Engineer: The target is a DUF2922 domain-containing protein from Eubacteriales. Its site spans a helix, neighbouring strands and loops.

Target: MKGGIFKMADKSLVMTFINQEGTRANITLPGVKDNITQQEVSVVMDTIIAGNVFASSGGDLLSKHSAQVTERNVTELNVR

Starting antibody Fv: VH: EVQLVESGGGLVQPGGSLRLSCAASGLTLSDNGTRWVRQAPGKGLEWVSLIKSGGKTYYADSVKGRFIISRHNSKNILYLQMNSLRAEDTAVYFCARHTDGTIREVWGQGTAVTVSA VL: DIQLTQSPSFLSASVGDRVTITCRASQGIGKFFAWYQQKPGRAPKLLIYAAFLLQSGVPSRFSGSGSGTVFTLTISSLQPEDFATYYCQQFKNFPWTFGQGTKLEIK

In silico complex, binder last:
Amino acid sequence: MKGGIFKMADKSLVMTFINQEGTRANITLPGVKDNITQQEVSVVMDTIIAGNVFASSGGDLLSKHSAQVTERNVTELNVR
Amino acid sequence: EVQLVESGGGLVQPGGSLRLSCAASGLTLSDNGTRWVRQAPGKGLEWVSLIKSGGKTYYADSVKGRFIISRHNSKNILYLQMNSLRAEDTAVYFCARHTDGTIREVWGQGTAVTVSA
Amino acid sequence: DIQLTQSPSFLSASVGDRVTITCRASQGIGKFFAWYQQKPGRAPKLLIYAAFLLQSGVPSRFSGSGSGTVFTLTISSLQPEDFATYYCQQFKNFPWTFGQGTKLEIK
Repeated sequence: MKGGIFKMADKSLVMTFINQEGTRANITLPGVKDNITQQEVSVVMDTIIAGNVFASSGGDLLSKHSAQVTERNVTELNVR
Repeated sequence: EVQLVESGGGLVQPGGSLRLSCAASGLTLSDNGTRWVRQAPGKGLEWVSLIKSGGKTYYADSVKGRFIISRHNSKNILYLQMNSLRAEDTAVYFCARHTDGTIREVWGQGTAVTVSA
Repeated sequence: DIQLTQSPSFLSASVGDRVTITCRASQGIGKFFAWYQQKPGRAPKLLIYAAFLLQSGVPSRFSGSGSGTVFTLTISSLQPEDFATYYCQQFKNFPWTFGQGTKLEIK
């Protein structure tokens, strides 16, 4: 079990859109750089909508809903 | 694992036809647009065709009217029917798309087509 | 059709050098633009989406900038594994198009 030293965690950019059916759909970039800005994310989301190769089970992506940077941290426990 | 595997390439004479396949695993082809990109020996990349999730298709001018992109949803296979082949269609053909729910892309390793008398 | 012209078409550089590749579009394409890397015998790999967004696993020495008609790819300190051909691509309008490529050779 890794004790007091915490590994650098992977960060993911999660971009949430509203699709043609009016439901939410996510597009993710794993391993996003630490210093991505709100404006940069907004531009990427606009590009995804207008570029129009992405879809969801509810159809095309029509508008931006939200975005977040998530961080996954894993501490393995000895259970044996 | 996510994988695209092209097949169906070979040697064909000018004016002939060939159908390429791109078999997908670990992703659902009908959920996003999938495309063909080709590369002639020693040359650059050329976009050939796209089929969107809803089935709408687009073609490069150089292949319009001769090539037909299609998708069999239940088999999860993308096709490229190439008719009236010309020497300039000689290339390695790749299929590619974004992986499900991400900006990341997956590409096949390509299948070679040679059009020669 | 939107033409993309890369410069230079061929570049020879040393490990540690700063390298810049330019792509010019024949009309405005906003940020509907991507950079690809291709090593001999392999499929292309998406490096940068929307002109600036580095893909997962791409080293931070790579960066992209630009909007409209002029775009740049920069490698801040060239490494041996960066020997490849680099392509720009626009996805603003159909037909989608690639630049002619820039072959980067390590001296």

Analyst: All structures and binding outcomes here come from computation, not measurement. HC and LC mark the antibody's heavy and light chains, each numbered sequentially.

Engineer: What happens with HC Asn32→Trp and HC Lys52→Gln? The asparagine touches target Phe54 and hydrogen-bonds to the Ala55 backbone, while the lysine meets target Asn52.

Analyst: This mutant is predicted to impair binding severely, and has no reliable placement on the target. Losing the asparagine's bond may contribute, but either edit could be responsible.

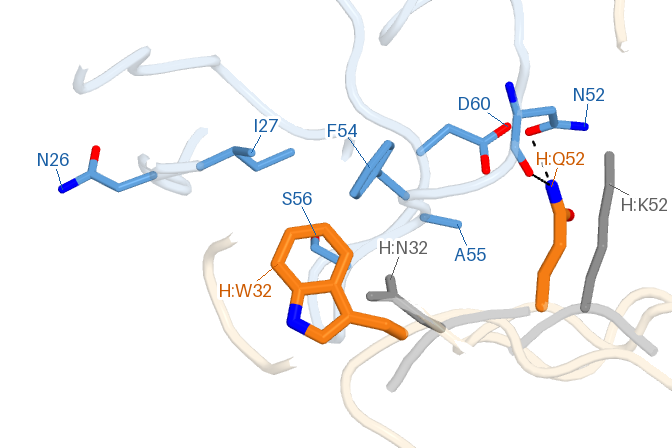
HC Asn32→Trp and Lys52→Gln near target Asn52, Phe54 and Ala55, with old side chains gray, new ones orange and target residues blue. The close-ups each come from a single predicted structure, whose polar contacts are dashed; the text goes by what most predictions agree on, which may be fewer bonds.

Engineer: And HC Thr102→Val? That threonine only grazes target Ile27, Thr28 and Phe54.

Analyst: It is predicted to impair binding greatly, leaving no trustworthy complex. Valine is similar in size but lacks the hydroxyl, so that polar group may support the CDR-H3 loop.

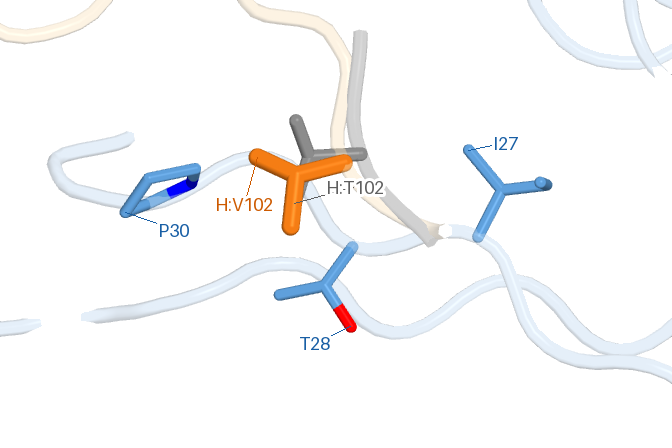
HC Thr102→Val beside target Ile27, Thr28 and Pro30.

Engineer: How about HC Ile103→Pro with LC Lys31→Glu? The isoleucine contacts target Met15 and Ile48 and pairs backbones with Thr28. The lysine touches target Val43.

Analyst: Together they are predicted to impair binding sharply, and the new contacts are uncertain. Proline lacks a backbone NH and could disrupt the pairing, though the charge reversal may also matter.

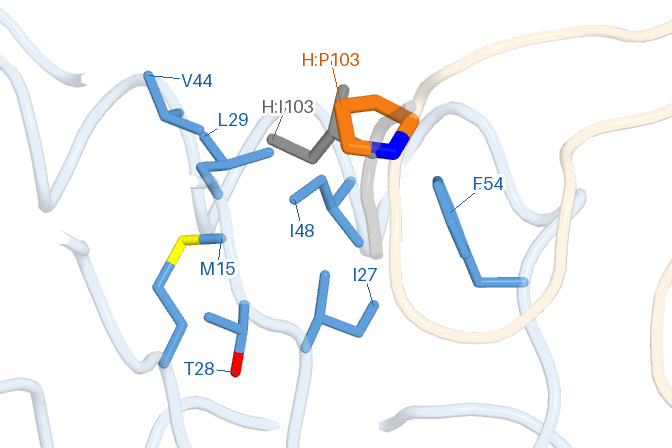
HC Ile103→Pro among target Met15, Thr28 and Ile48.

Engineer: Take HC Gly101→Tyr and HC Arg104→Ile. The glycine shares a backbone hydrogen bond with target Thr28, and the arginine rests against target Pro30.

Analyst: The pair is predicted to impair binding heavily. No dependable arrangement emerges, but adding bulk and removing a charge might both reshape CDR-H3.

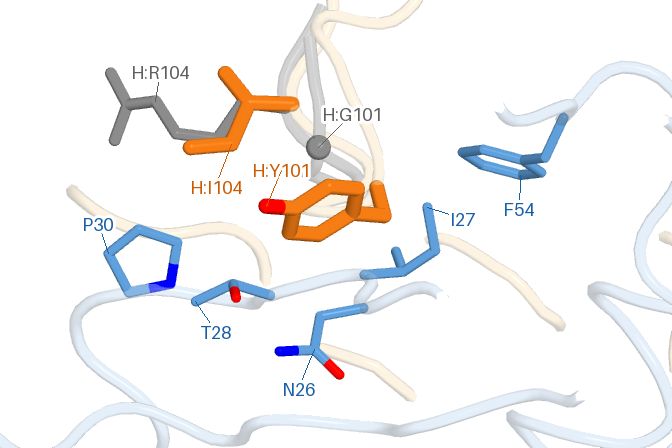
HC Gly101→Tyr and Arg104→Ile, laid onto the earlier design's pose, near target Thr28 and Pro30.

Engineer: What about HC Gly101→Lys, at that same backbone contact, plus LC Phe52→Tyr? The phenylalanine lies against Glu40 and Val44 of the target helix.

Analyst: These edits are predicted to impair binding severely, with no credible docking. Glycine's backbone freedom may be needed, although this mutant cannot separate that from the added hydroxyl.

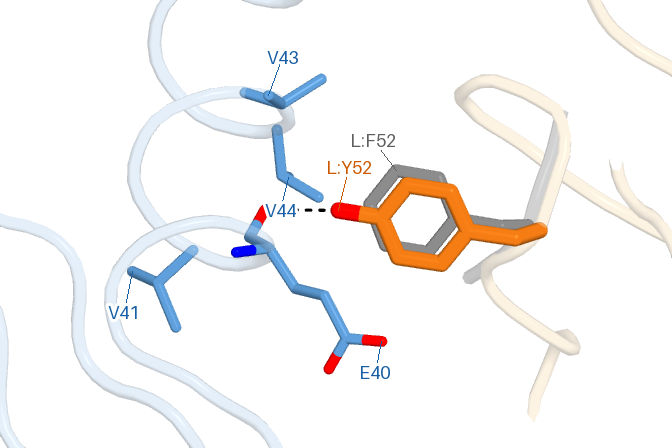
LC Phe52→Tyr beside target Glu40, Val43 and Val44.

Engineer: And HC His98→Tyr with LC Ser56→Val? The histidine touches target Phe54, and the serine hydrogen-bonds to the backbone of target Pro30.

Analyst: That combination is predicted to impair binding. Tyrosine reaches target Val53 and Phe54, while valine touches Pro30 without the bond. HC Thr102 gains a bond to target Thr28, but HC Ile103 loses its own, along with its Met15 contact, and HC Arg104 leaves target Pro30. This suggests that CDR-H3 shifts unfavourably.

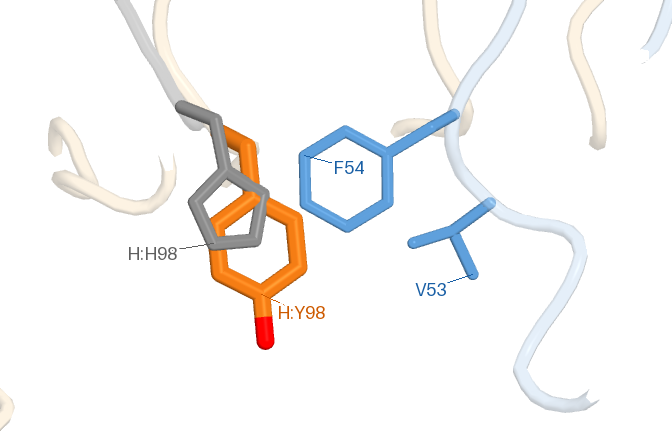
HC His98→Tyr beside target Val53 and Phe54.

Engineer: What of HC His98→Val with HC Gly101→Trp, where the originals contact target Phe54 and Thr28, respectively?

Analyst: They are predicted to impair binding greatly, and the complex is unresolved. Valine may fall short of target Phe54, or tryptophan may crowd the loop.

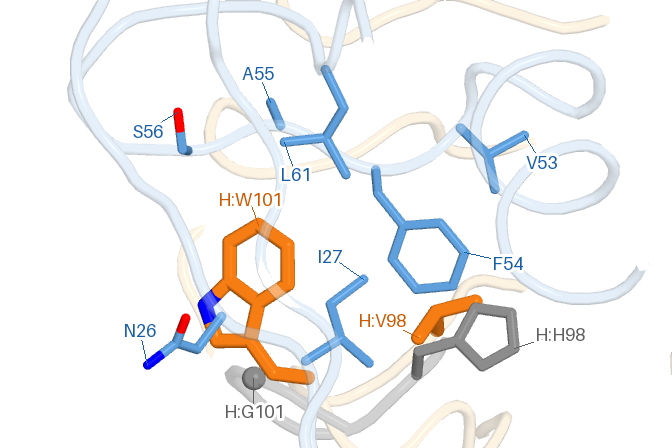
HC Gly101→Trp and His98→Val near target Ile27, Val53 and Phe54.

Engineer: How does LC Lys31→His fare, at the contact with target Val43?

Analyst: It is predicted to improve binding, and this mutant becomes the best design so far. Histidine also touches Val43, so the contacts don't explain the gain. A compact, mostly neutral ring might suit that hydrophobic neighbour better.

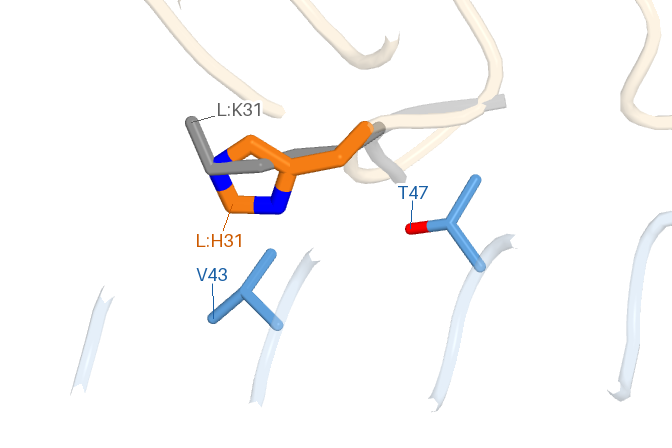
LC Lys31→His beside target Val43 and Thr47.

Engineer: On that background, what about HC Gly33→Ala and HC Gly54→Arg? The first glycine pairs backbones with target Val53, and the second has no lasting contact.

Analyst: The two are predicted to improve binding, and both carry forward. Alanine keeps the bond and adds nonpolar contact with Val53, while arginine forms a salt bridge with target Asp60. Elsewhere, HC Asn32 settles against target Phe54, HC Gly101 gains hydrogen bonding to target Thr28, and HC Lys52 loses its packing against target Asn52. Either edit could supply the benefit.

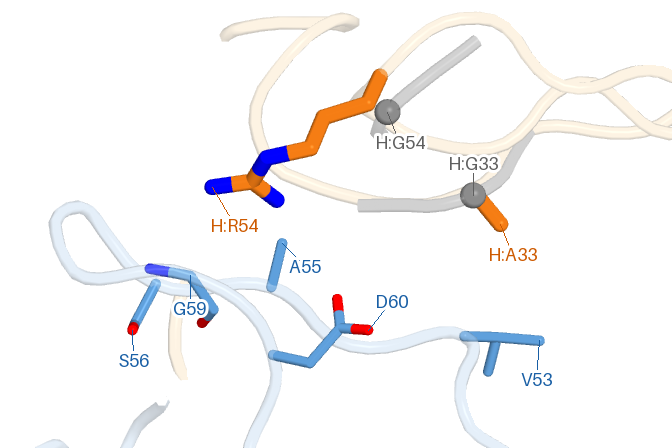
HC Gly33→Ala and Gly54→Arg near target Val53 and Asp60.

Engineer: And HC Gly101→Leu alone, where the backbone bonds to target Thr28?

Analyst: Against the best design so far, it is predicted to impair binding sharply. Bonding to Thr28 survives, but HC Asn32 loses its bond to target Ala55. A large side chain here may strain the loops, which would fit the other Gly101 mutants too.

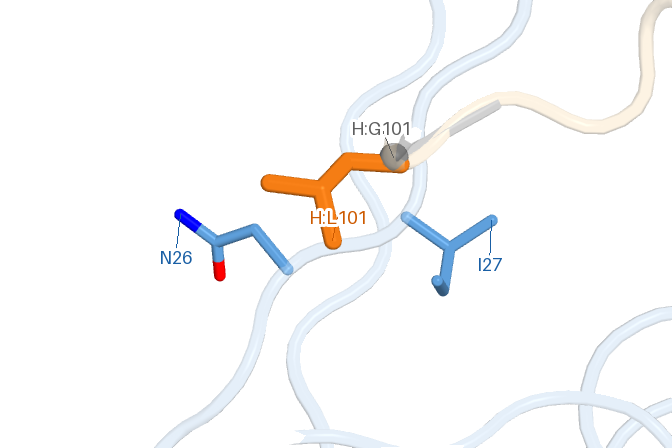
HC Gly101→Leu beside target Asn26 and Ile27.

Engineer: Consider HC Ala33→Met with LC Leu54→Trp. The alanine touches and bonds to target Val53, while the leucine just brushes target Leu29.

Analyst: This mutant is predicted to impair binding heavily. Methionine touches Val53 without the backbone bond, and tryptophan reaches target Lys33. HC Asn32 and Gly101 lose hydrogen bonding, and LC Tyr49 leaves target Val44. Methionine may push the backbones apart, though its effect isn't isolated.

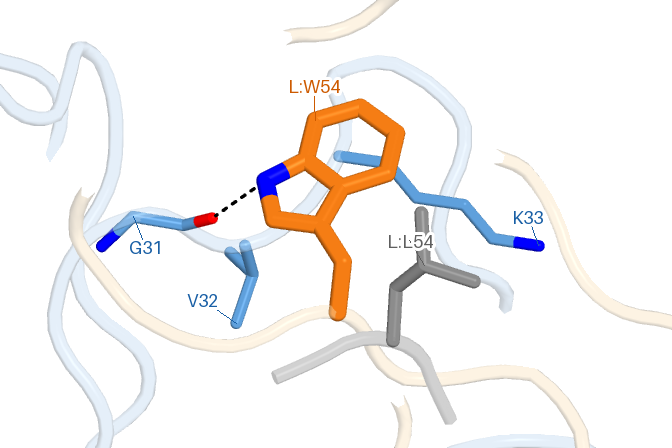
LC Leu54→Trp near target Gly31, Val32 and Lys33.

Engineer: What about HC Thr102→Ile and LC Ala50→Glu? The threonine skims target Ile27, Thr28 and Phe54, and the alanine skims target Val44 and Thr47.

Analyst: They are predicted to impair binding severely, with no reliable geometry to inspect. Plausible causes are the missing hydroxyl, as with valine earlier, and a charge placed against a largely nonpolar helix face.

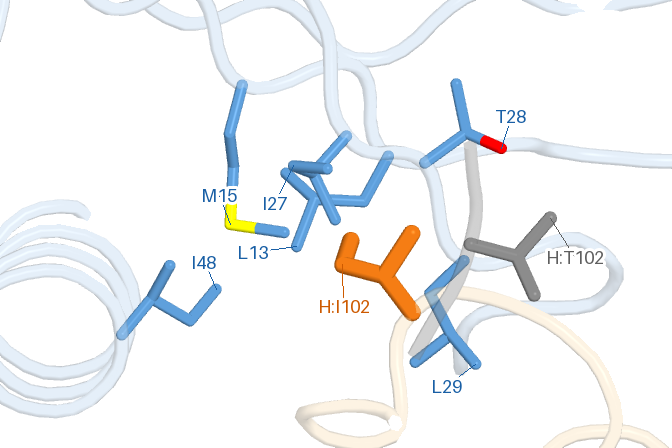
HC Thr102→Ile, laid onto the earlier design's pose, near target Met15, Ile27 and Thr28.

Engineer: And HC Asn32→Asp with LC Phe52→Tyr? The asparagine engages target Phe54 and Ala55, and the phenylalanine now covers target Glu40, Val43 and Val44.

Analyst: Although conservative in shape, these edits are predicted to impair binding greatly. Aspartate keeps the asparagine's contacts, while tyrosine loses Val44. Burying a new charge or hydrogen-bonding group may be costly, but the contacts alone hardly explain so large a drop.

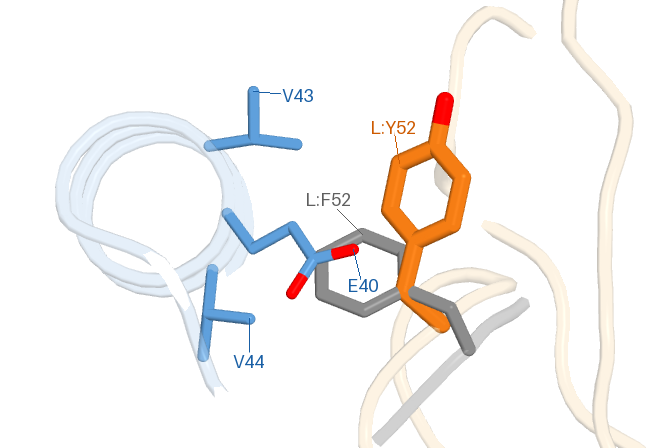
LC Phe52→Tyr with target Glu40, Val43 and Val44.

Engineer: What does HC Arg54→Asp do? The arginine makes the salt bridge with target Asp60.

Analyst: It is predicted to leave binding about unchanged, so arginine stays. Aspartate makes no persistent contact, suggesting that the bridge contributes little. That points toward HC Ala33 for the earlier gain, although replacing HC Gly54 could itself matter.

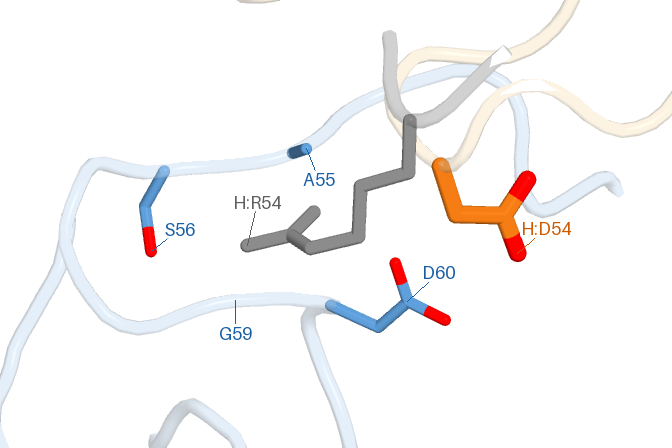
HC Arg54→Asp near target Gly59 and Asp60.

Engineer: How about LC Ala50→Tyr, where alanine lightly touches target Val44 and Thr47?

Analyst: The edit is predicted to impair binding. Tyrosine presses against target Val44, Thr47 and Ile48, but HC Asn32 and Gly101 lose hydrogen bonding, and HC Ala33 loses its packing against target Val53. Extra bulk at the helix may lever the heavy chain out of position.

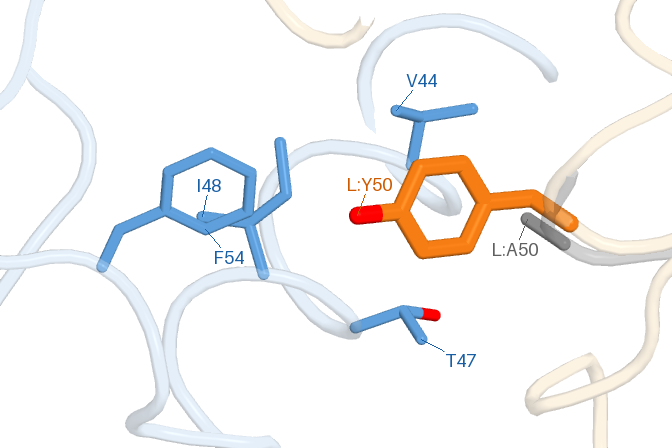
LC Ala50→Tyr beside target Val44, Thr47 and Ile48.

Engineer: Take HC Ile103→Leu with LC Phe32→Leu. The isoleucine now touches target Leu29, Ile48 and Phe54 and bonds to Thr28. The phenylalanine meets target Thr47, Ala50 and Gly51.

Analyst: This pair is predicted to improve binding and joins the best design so far. HC Leu103 retains those contacts and adds target Met15 and Ile27. LC Leu32 gives up target Gly51, which LC Phe91 picks up, and HC Gly101 loses some bonding to target Thr28. Leucine's branching may fit the hydrophobic patch better, but neither edit appears alone.

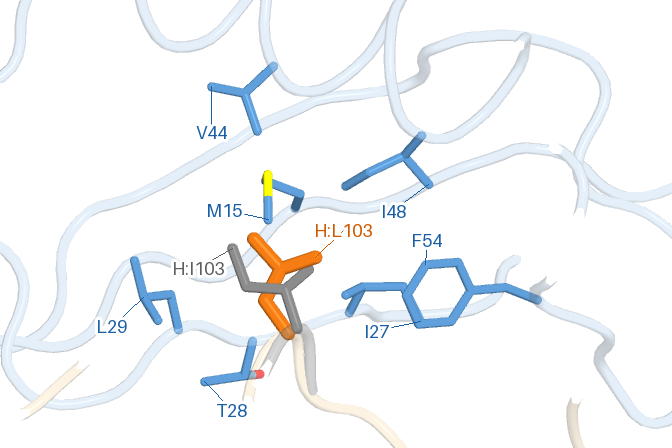
HC Ile103→Leu among target Met15, Ile27, Leu29, Ile48 and Phe54.

Engineer: And HC Leu103→Trp, in that patch, with LC Phe91→Met, whose original ring contacts target Thr47 and Gly51?

Analyst: They are predicted to impair binding sharply, and no convincing complex forms. Tryptophan may overfill the patch, or methionine may poorly replace the flat ring.

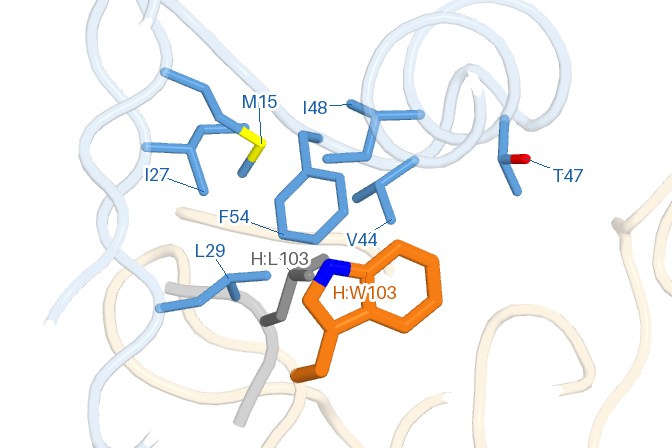
HC Leu103→Trp among target Met15, Leu29, Ile48 and Phe54.

Engineer: Which design is best overall?

Analyst: The one carrying HC Gly33→Ala, Gly54→Arg and Ile103→Leu, with LC Lys31→His and Phe32→Leu. This set is predicted to improve binding greatly over the start, with a confidently modelled interface.

Final design: VH: EVQLVESGGGLVQPGGSLRLSCAASGLTLSDNATRWVRQAPGKGLEWVSLIKSRGKTYYADSVKGRFIISRHNSKNILYLQMNSLRAEDTAVYFCARHTDGTLREVWGQGTAVTVSA VL: DIQLTQSPSFLSASVGDRVTITCRASQGIGHLFAWYQQKPGRAPKLLIYAAFLLQSGVPSRFSGSGSGTVFTLTISSLQPEDFATYYCQQFKNFPWTFGQGTKLEIK

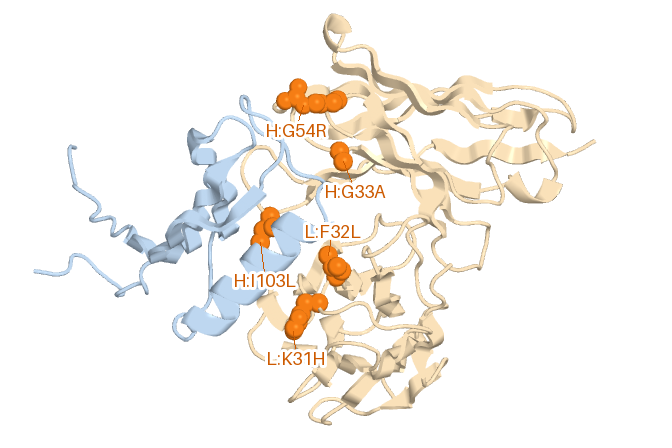
The whole final complex, with the target pale blue, the binder pale orange and side chains that differ from the start as orange spheres.

Engineer: So what does this target want from a binder?

Analyst: The predictions favor backbone pairing around a closely fitted hydrophobic centre. HC Gly101 and Leu103 bond to target Thr28, with the leucine filling the patch between strands and helix. Small HC Ala33 and neutral HC Asn32 hold the target loop at Val53 and Ala55, while HC His98 meets target Phe54. LC His31, Leu32, Tyr49, Phe52 and Phe91 cover the helix with rings and nonpolar surface.

They also favor keeping HC Thr102's hydroxyl and a small LC Ala50, while the charge at HC position 54 seems unimportant. The clearest thing to avoid is a large side chain at HC position 101. With less certainty, because those edits come in pairs, the predictions disfavor proline or tryptophan at HC position 103, bulk at HC position 33, tyrosine at LC position 52 and new acidic residues against the helix.